The target is a VOC domain-containing protein from Bacilli, and the sequence shown may be one domain of a longer chain. Its binding site spans strands and neighbouring loops, where aromatic and aliphatic side chains lie among charged ones.

Target sequence: MKTPIVNRMNTIFVHVADLEKSAGWYCKLLGQKVTEPVENPVYNVKMNGATGLTLDAGPYGERERPQAGLYPLFNLHTEDIQEAYSWMESEDFAVDPEITRFDDFSFFNVKDPDGHIIMICTG

The binder is a nanobody of 116 residues, starting from this sequence: QLQLVESGGGLVQAGGSMRLSCAASGMIRGLPMGWHRQAPGKQRELVAAINDEVTEYDDSVKGRFTISRDNTKNTVYLQMNSLKVEDTAVYYCARIIFFNGRDGYWGQGTQVTVSS

All structures and binding effects here are computed, not measured, and may be mistaken. Numbering runs sequentially along each chain rather than by an antibody scheme. Every change is made in the binder, and each variant is compared with the template, the best design so far.

## Variant 1: D52S

Problem: Asp52, in the binder's CDR2 loop, forms a salt bridge with target Lys111. What does D52S do?

Solution: It ranks worse, and the starting design remains the template. The variant has no reliable pose, but a neutral serine cannot pair charges with lysine, which probably explains the loss.

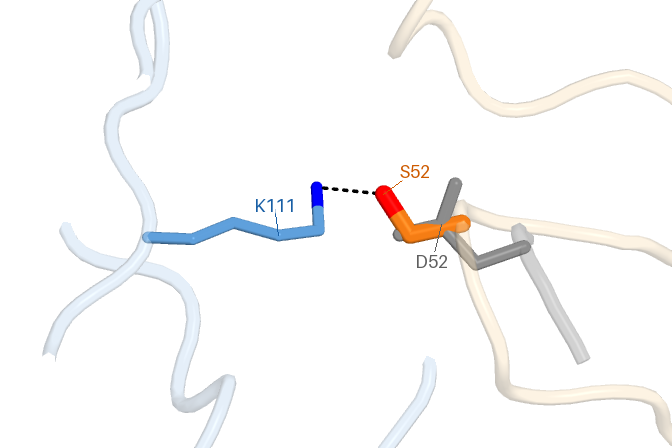
D52S is shown with the old side chain in gray, the new one in orange and target Lys111 in blue. Each close-up shows one of several predicted models, with close polar atoms joined by dashes; the description keeps to bonds found in a majority of the models.

## Variant 2: R95H and F98W

Problem: In CDR3, Arg95 hydrogen-bonds to target Thr100, while Phe98 rests against target Tyr71 and Pro72. How do R95H and F98W fare together?

Solution: The pair ranks worse and is dropped. Its placement on the target is uncertain. Histidine may fall short of the threonine, or tryptophan may crowd its neighbours, and the effects cannot be separated.

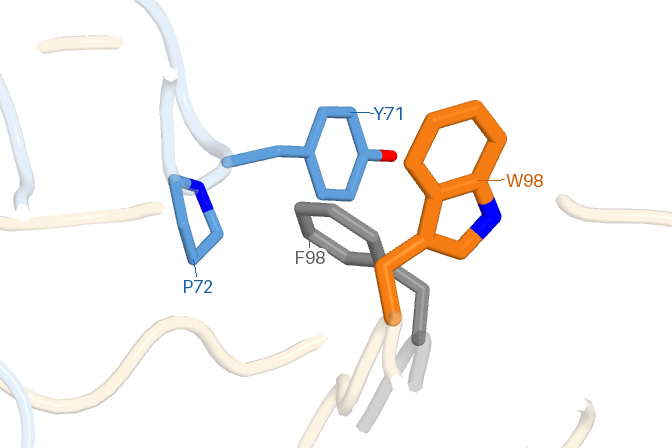
F98W is shown beside target Tyr71 and Pro72.

## Variant 3: V54G and F98P

Problem: Val54 in CDR2 contacts target Leu70, and Phe98 in CDR3 contacts target Tyr71 and Pro72. What follows from V54G with F98P?

Solution: This variant ranks worse, so the template stays. No dependable pose emerges. Glycine removes a nonpolar side chain, while proline removes an aromatic ring and constrains the backbone, so either could be responsible.

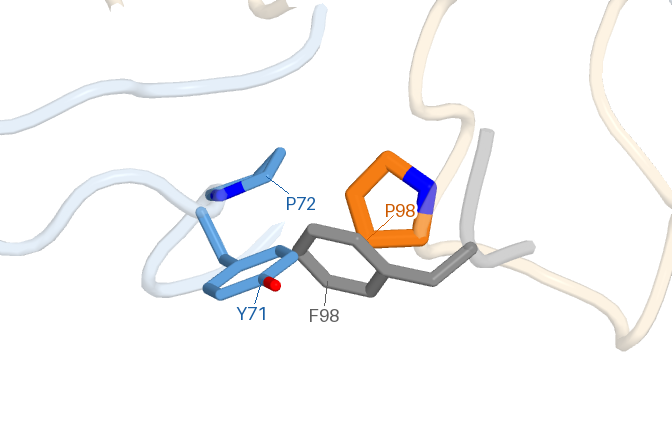
F98P appears with target Tyr71 and Pro72.

## Variant 4: I97Q and R102E

Problem: In CDR3, Ile97 lies against target Phe107. Binder Arg102 leans on target Phe102 and Phe105 and pairs with target Asp104. How does I97Q with R102E compare?

Solution: It ranks worse, and neither change is kept. The new contacts are unresolved. Plausibly, glutamate repels the aspartate, polar glutamine suits the aromatic surface poorly, or both.

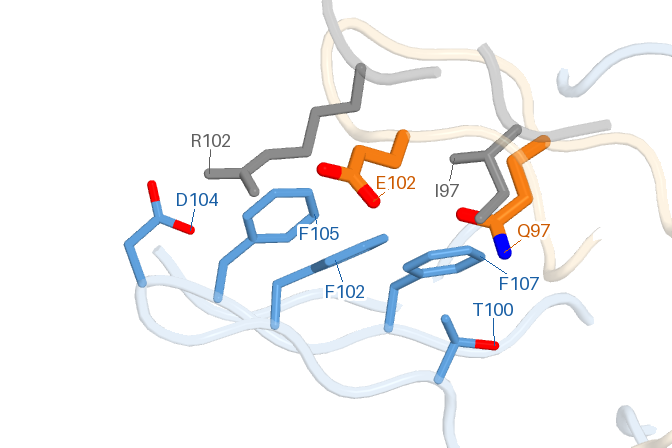
I97Q and R102E are drawn with target Thr100, Phe102, Asp104, Phe105 and Phe107.

## Variant 5: N51K and F99K

Problem: Asn51 in CDR2 only grazes target Leu70, Lys111 and Ile117, while Phe99 in CDR3 sits against target Phe105 and Met119. What happens with N51K and F99K?

Solution: The lysines rank worse and are discarded. Without a trustworthy pose, the cause is conjecture: one charge may repel target Lys111, and the other may be costly to bury against nonpolar groups.

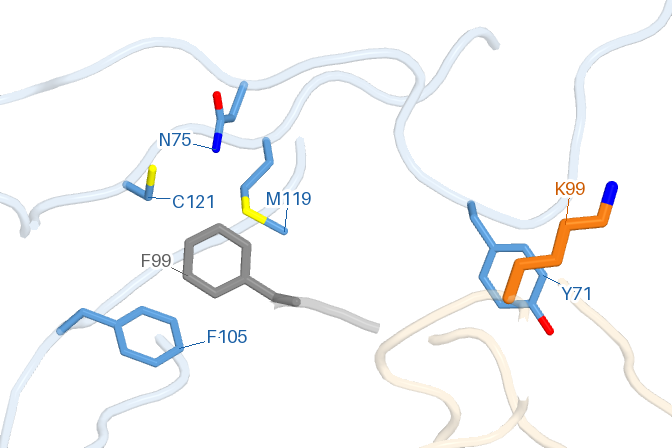
F99K, laid onto the template's pose, is shown with target Tyr71, Asn75, Phe105, Met119 and Cys121.

## Variant 6: R95T

Problem: Arg95 in CDR3 reaches target Thr100 with a hydrogen bond. What is the effect of R95T alone?

Solution: Threonine ranks worse, so arginine stays. The complex cannot be modelled with confidence. Threonine can form hydrogen bonds too, but is probably too short to make this one.

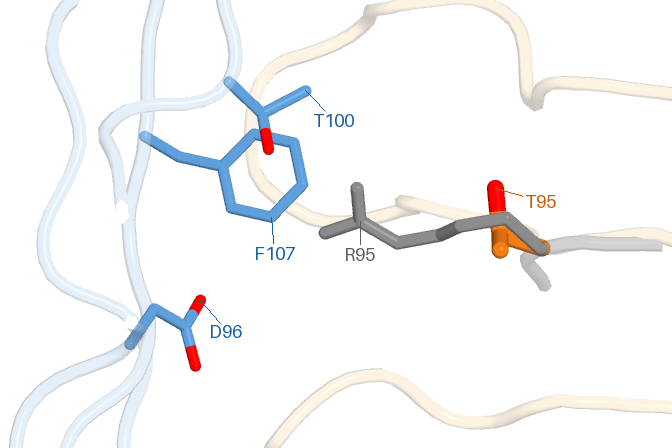
R95T is overlaid on the template's pose, near target Asp96, Thr100 and Phe107.

## Variant 7: I50L

Problem: Ile50 in CDR2 makes only glancing contact with target Leu70. Does I50L alter the ranking?

Solution: The variant ranks about the same, and the template is retained. Its pose is uncertain, though exchanging similar nonpolar residues at a marginal contact plausibly matters little.

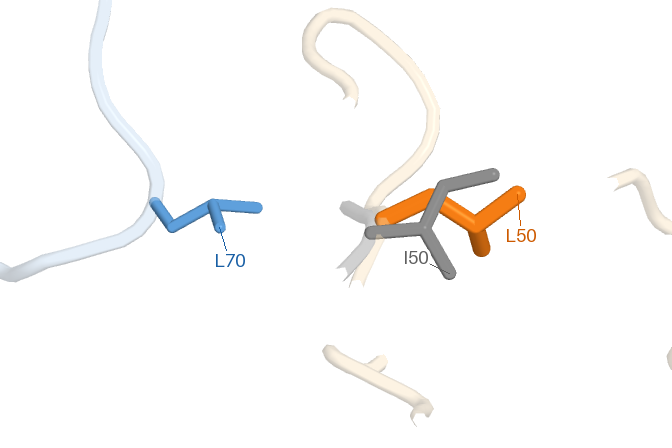
I50L is shown next to target Leu70.

## Variant 8: N100R

Problem: Asn100 in CDR3 has no consistent contact with the target. How does N100R fare?

Solution: It ranks better and becomes the template. Arg100 now lies against target Phe105. The longer side chain probably helps by reaching the ring, since aromatic faces suit arginine's flat, positively charged end.

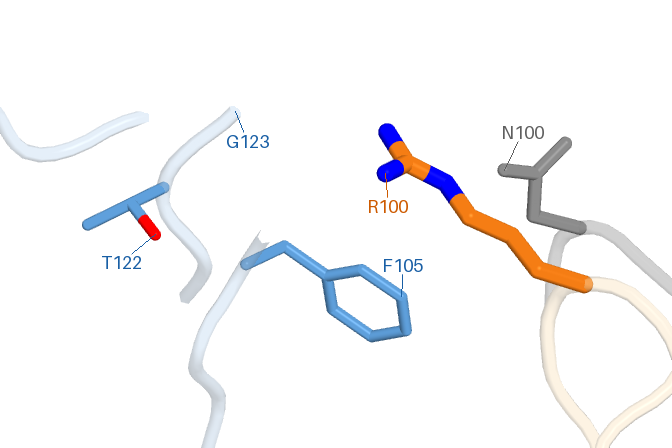
N100R appears with target Phe105, Thr122 and Gly123.

## Variant 9: F98R

Problem: In the new template, Phe98 of CDR3 rests on target Tyr71. What does F98R bring?

Solution: The change ranks better and is carried forward with N100R. Arg98 keeps the contact with target Tyr71 and adds a hydrogen bond to it. Binder Pro32 also meets that tyrosine, and binder Asn51 settles against target Leu70, hydrogen-bonding to its backbone. The gain may reflect a closer fit along this whole target loop.

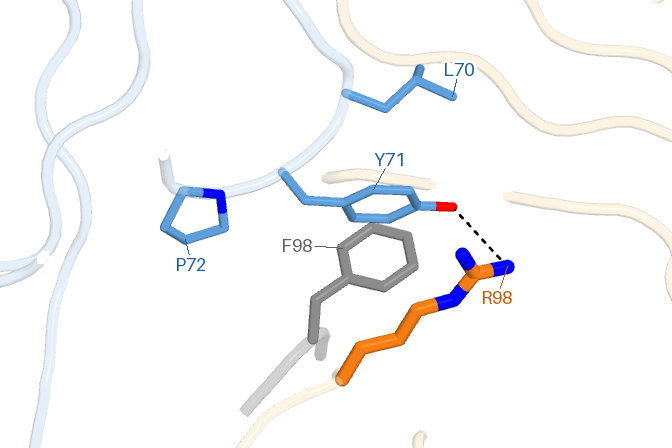
F98R is drawn with target Leu70, Tyr71 and Pro72.

## Variant 10: R102P

Problem: Arg102 in CDR3 contacts target Phe102 and Phe105 and forms a salt bridge with target Asp104. Where does R102P rank?

Solution: It ranks worse and is set aside. Pro102 holds no lasting contact with the target. Binder Arg100 picks up target Phe102 and the bridge to Asp104, but apparently cannot do the work of both arginines.

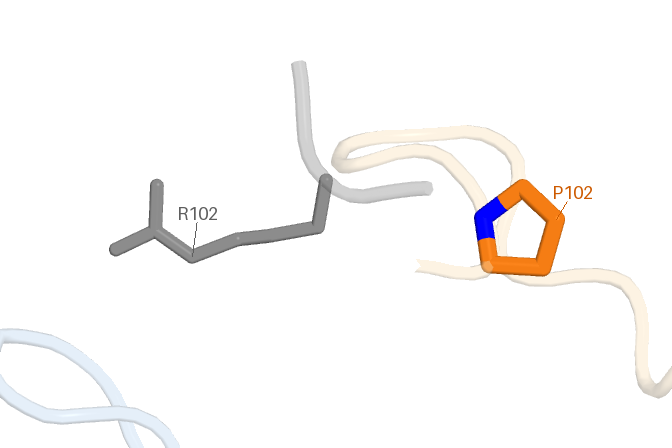
R102P is shown with the template binder laid onto the variant's pose.

## Variant 11: L31H

Problem: Leu31 in CDR1 nestles against target Asp96 and Pro97. How does L31H compare?

Solution: Histidine ranks worse, and leucine stays. His31 keeps target Asp96 but loses Pro97, and the hydrogen bonds from binder Asn51 and the Gly30 backbone to target Lys111 disappear. Binder Arg100 gains one to the backbone of target Gly123. Nonpolar leucine probably fits the proline ring better and steadies nearby contacts.

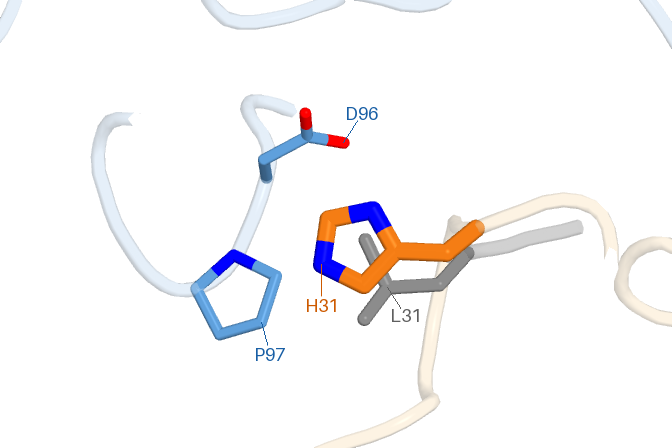
L31H appears beside target Asp96 and Pro97.

## Variant 12: N51F

Problem: Asn51 in CDR2 now touches target Leu70 and hydrogen-bonds to its backbone and to target Lys111. What does N51F do?

Solution: The variant ranks far worse and is dropped. No credible pose is found. A phenyl ring cannot make the amide's hydrogen bonds, and it may also be too bulky here.

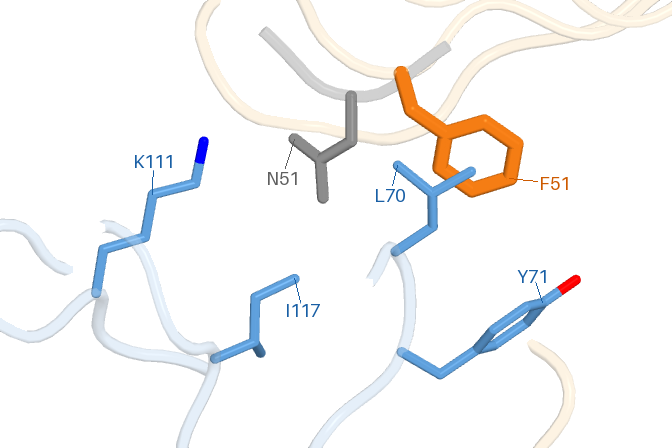
N51F is shown among target Leu70, Tyr71, Lys111 and Ile117.

## Variant 13: R95A

Problem: Arg95 in CDR3 still hydrogen-bonds to target Thr100. What is the result of R95A?

Solution: Alanine ranks far worse, leaving the template unchanged. The binder cannot be placed reliably. As with threonine, the likely cause is the loss of arginine's reach, and perhaps of its charge near target Asp96.

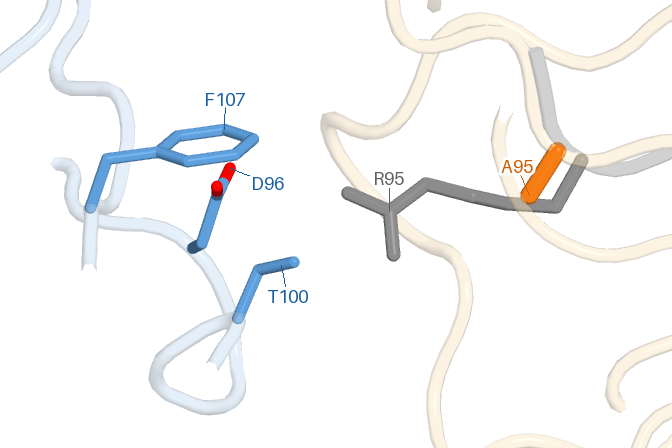
R95A is drawn with target Asp96, Thr100 and Phe107.

## Variant 14: G30N and P32T

Problem: In CDR1, the Gly30 backbone hydrogen-bonds to target Lys111, and Pro32 contacts target Tyr71. How do G30N and P32T fare together?

Solution: They rank far better, and both enter the template. Asn30 hydrogen-bonds to target Asp96 and lies against it and Lys111. Thr32 touches target Leu70 and hydrogen-bonds to its backbone, contacts that binder Asn51 gives up. Binder Arg29 also gains contact with target Pro97 and a hydrogen bond to the backbone of target Val95. This wider polar network probably explains the gain, though neither change can be credited alone.

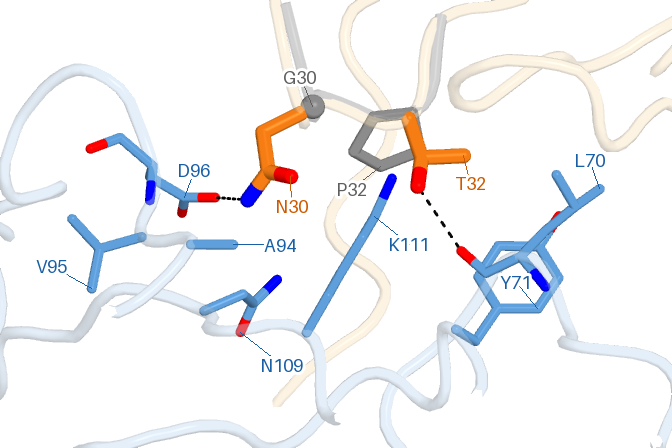
G30N and P32T appear with target Leu70, Tyr71, Val95, Asp96 and Lys111.

## Variant 15: N51M and F99Y

Problem: Asn51 in CDR2 hydrogen-bonds to target Lys111, and Phe99 in CDR3 rests on target Phe105 and Met119. What comes of N51M with F99Y?

Solution: The combination ranks worse and is not kept. Met51 contacts target Leu70, Lys111 and Ile117 but loses the hydrogen bond. Tyr99 retains the ring's contacts and hydrogen-bonds to target Asn75. Binder Thr32 reaches target Tyr71, while binder Arg95 and Arg100 form salt bridges with target Asp96 and Asp104, respectively. These gains do not explain the ranking; losing the bond to lysine or burying a hydroxyl may outweigh them.

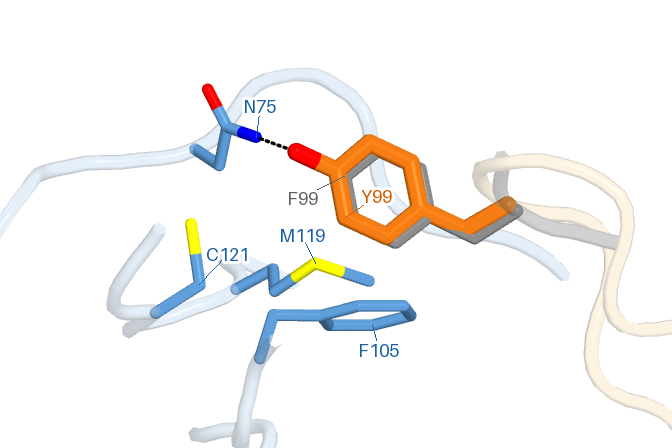
F99Y is shown with target Asn75, Phe105, Met119 and Cys121.

## Variant 16: I97R

Problem: Ile97 in CDR3 sits against target Phe102 and Phe107. How does I97R rank?

Solution: It ranks far worse, so isoleucine remains. Arg97 merely brushes target Thr100 and Phe102, although binder Asn30 gains contact with target Val95 and binder Arg95 pairs with target Asp96. This aromatic patch seems to need a compact nonpolar partner, which also fits the variant containing I97Q.

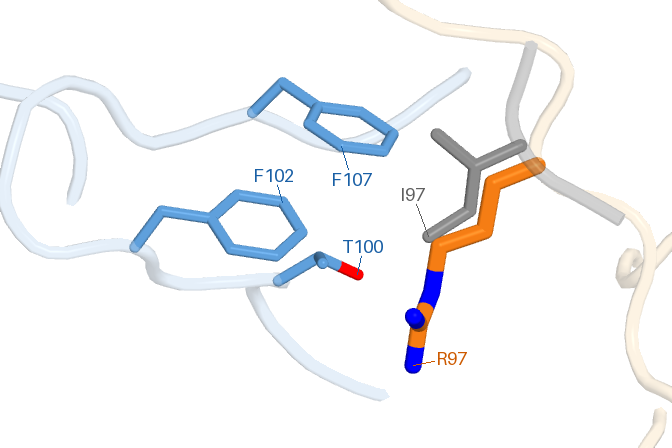
I97R is drawn near target Thr100, Phe102 and Phe107.

## Variant 17: R98K

Problem: Arg98 in CDR3 lies against target Tyr71 and hydrogen-bonds to it. What does R98K do?

Solution: The ranking is essentially unchanged, and the template keeps arginine. Lys98 holds the contact without the hydrogen bond. That suggests a long, positively charged side chain matters more here than the bond itself.

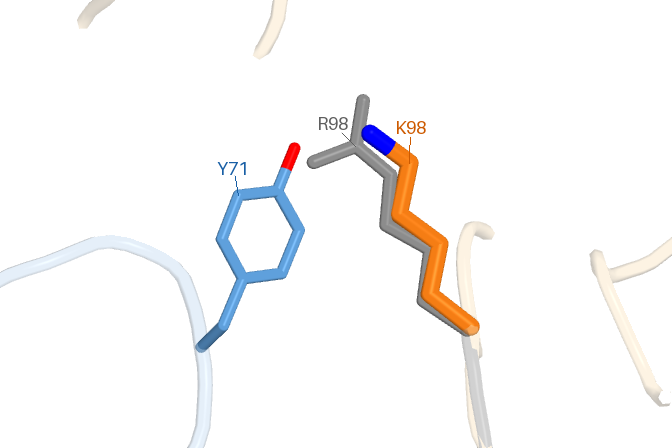
R98K appears beside target Tyr71.

## Variant 18: I50F and N51W

Problem: In CDR2, Ile50 skims target Leu70, and Asn51 hydrogen-bonds to target Lys111. How does I50F with N51W compare?

Solution: This pair ranks far worse and is discarded. Phe50 still scarcely reaches the leucine. Trp51 contacts target Leu70, Lys111, Gly115 and Ile117 but lacks the bond to lysine. Binder Asn30 gains a hydrogen bond to the backbone of target Val95 yet loses target Asp96, and binder Arg29 leaves target Pro97. Added bulk may displace CDR1. Suspicion falls on tryptophan given N51F, but its effect is not isolated.

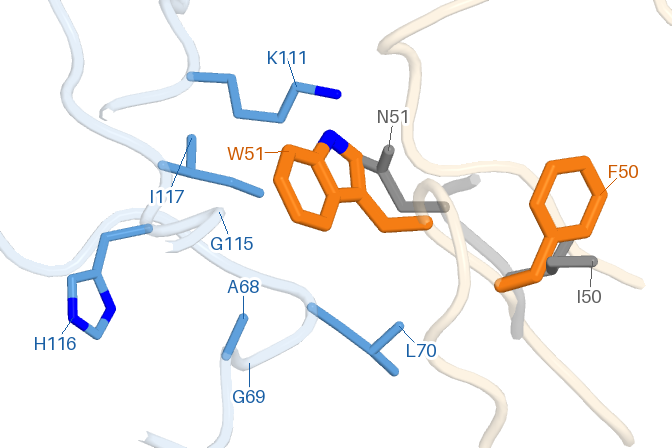
I50F and N51W are shown with target Leu70, Lys111, Gly115 and Ile117.

## What the target wants

The best design overall is variant 14, which carries G30N, P32T, F98R and N100R. It ranks far better than the start, and its interface is predicted with confidence.

Final sequence: QLQLVESGGGLVQAGGSMRLSCAASGMIRNLTMGWHRQAPGKQRELVAAINDEVTEYDDSVKGRFTISRDNTKNTVYLQMNSLKVEDTAVYYCARIIRFRGRDGYWGQGTQVTVSS

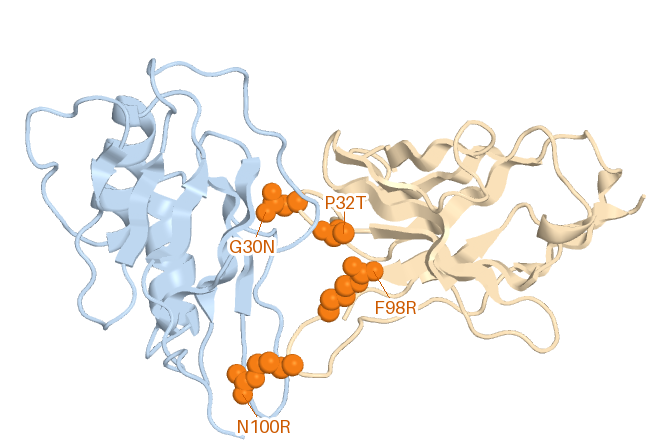
The final complex shows the target in pale blue and the binder in pale orange, with side chains that differ from the start as orange spheres.

In CDR3, the predictions favor nonpolar side chains flanked by long, positive ones. Binder Ile97 and Phe99 cover target Phe102, Phe105, Phe107 and Met119. Around them, binder Arg95 reaches target Thr100, Arg100 meets target Phe105, and Arg102 combines aromatic contact with salt bridges to target Asp103 and Asp104. Either arginine or lysine serves at binder position 98, against target Tyr71.

In the other loops, they favor small polar residues. Binder Asn30 and Thr32, tested only together, hydrogen-bond to target Asp96 and the Leu70 backbone, while binder Asn51 and Asp52 hold target Lys111. Nonpolar support comes from binder Leu31 on target Pro97 and binder Val54 on target Leu70.

Predicted binding suffers when binder position 51 is enlarged, Arg95 is shortened, Asp52 is neutralized, Arg102 gives way to proline, or polar groups replace Leu31 or Ile97. Extra contacts alone are a poor guide, since a variant can gain several and still rank worse.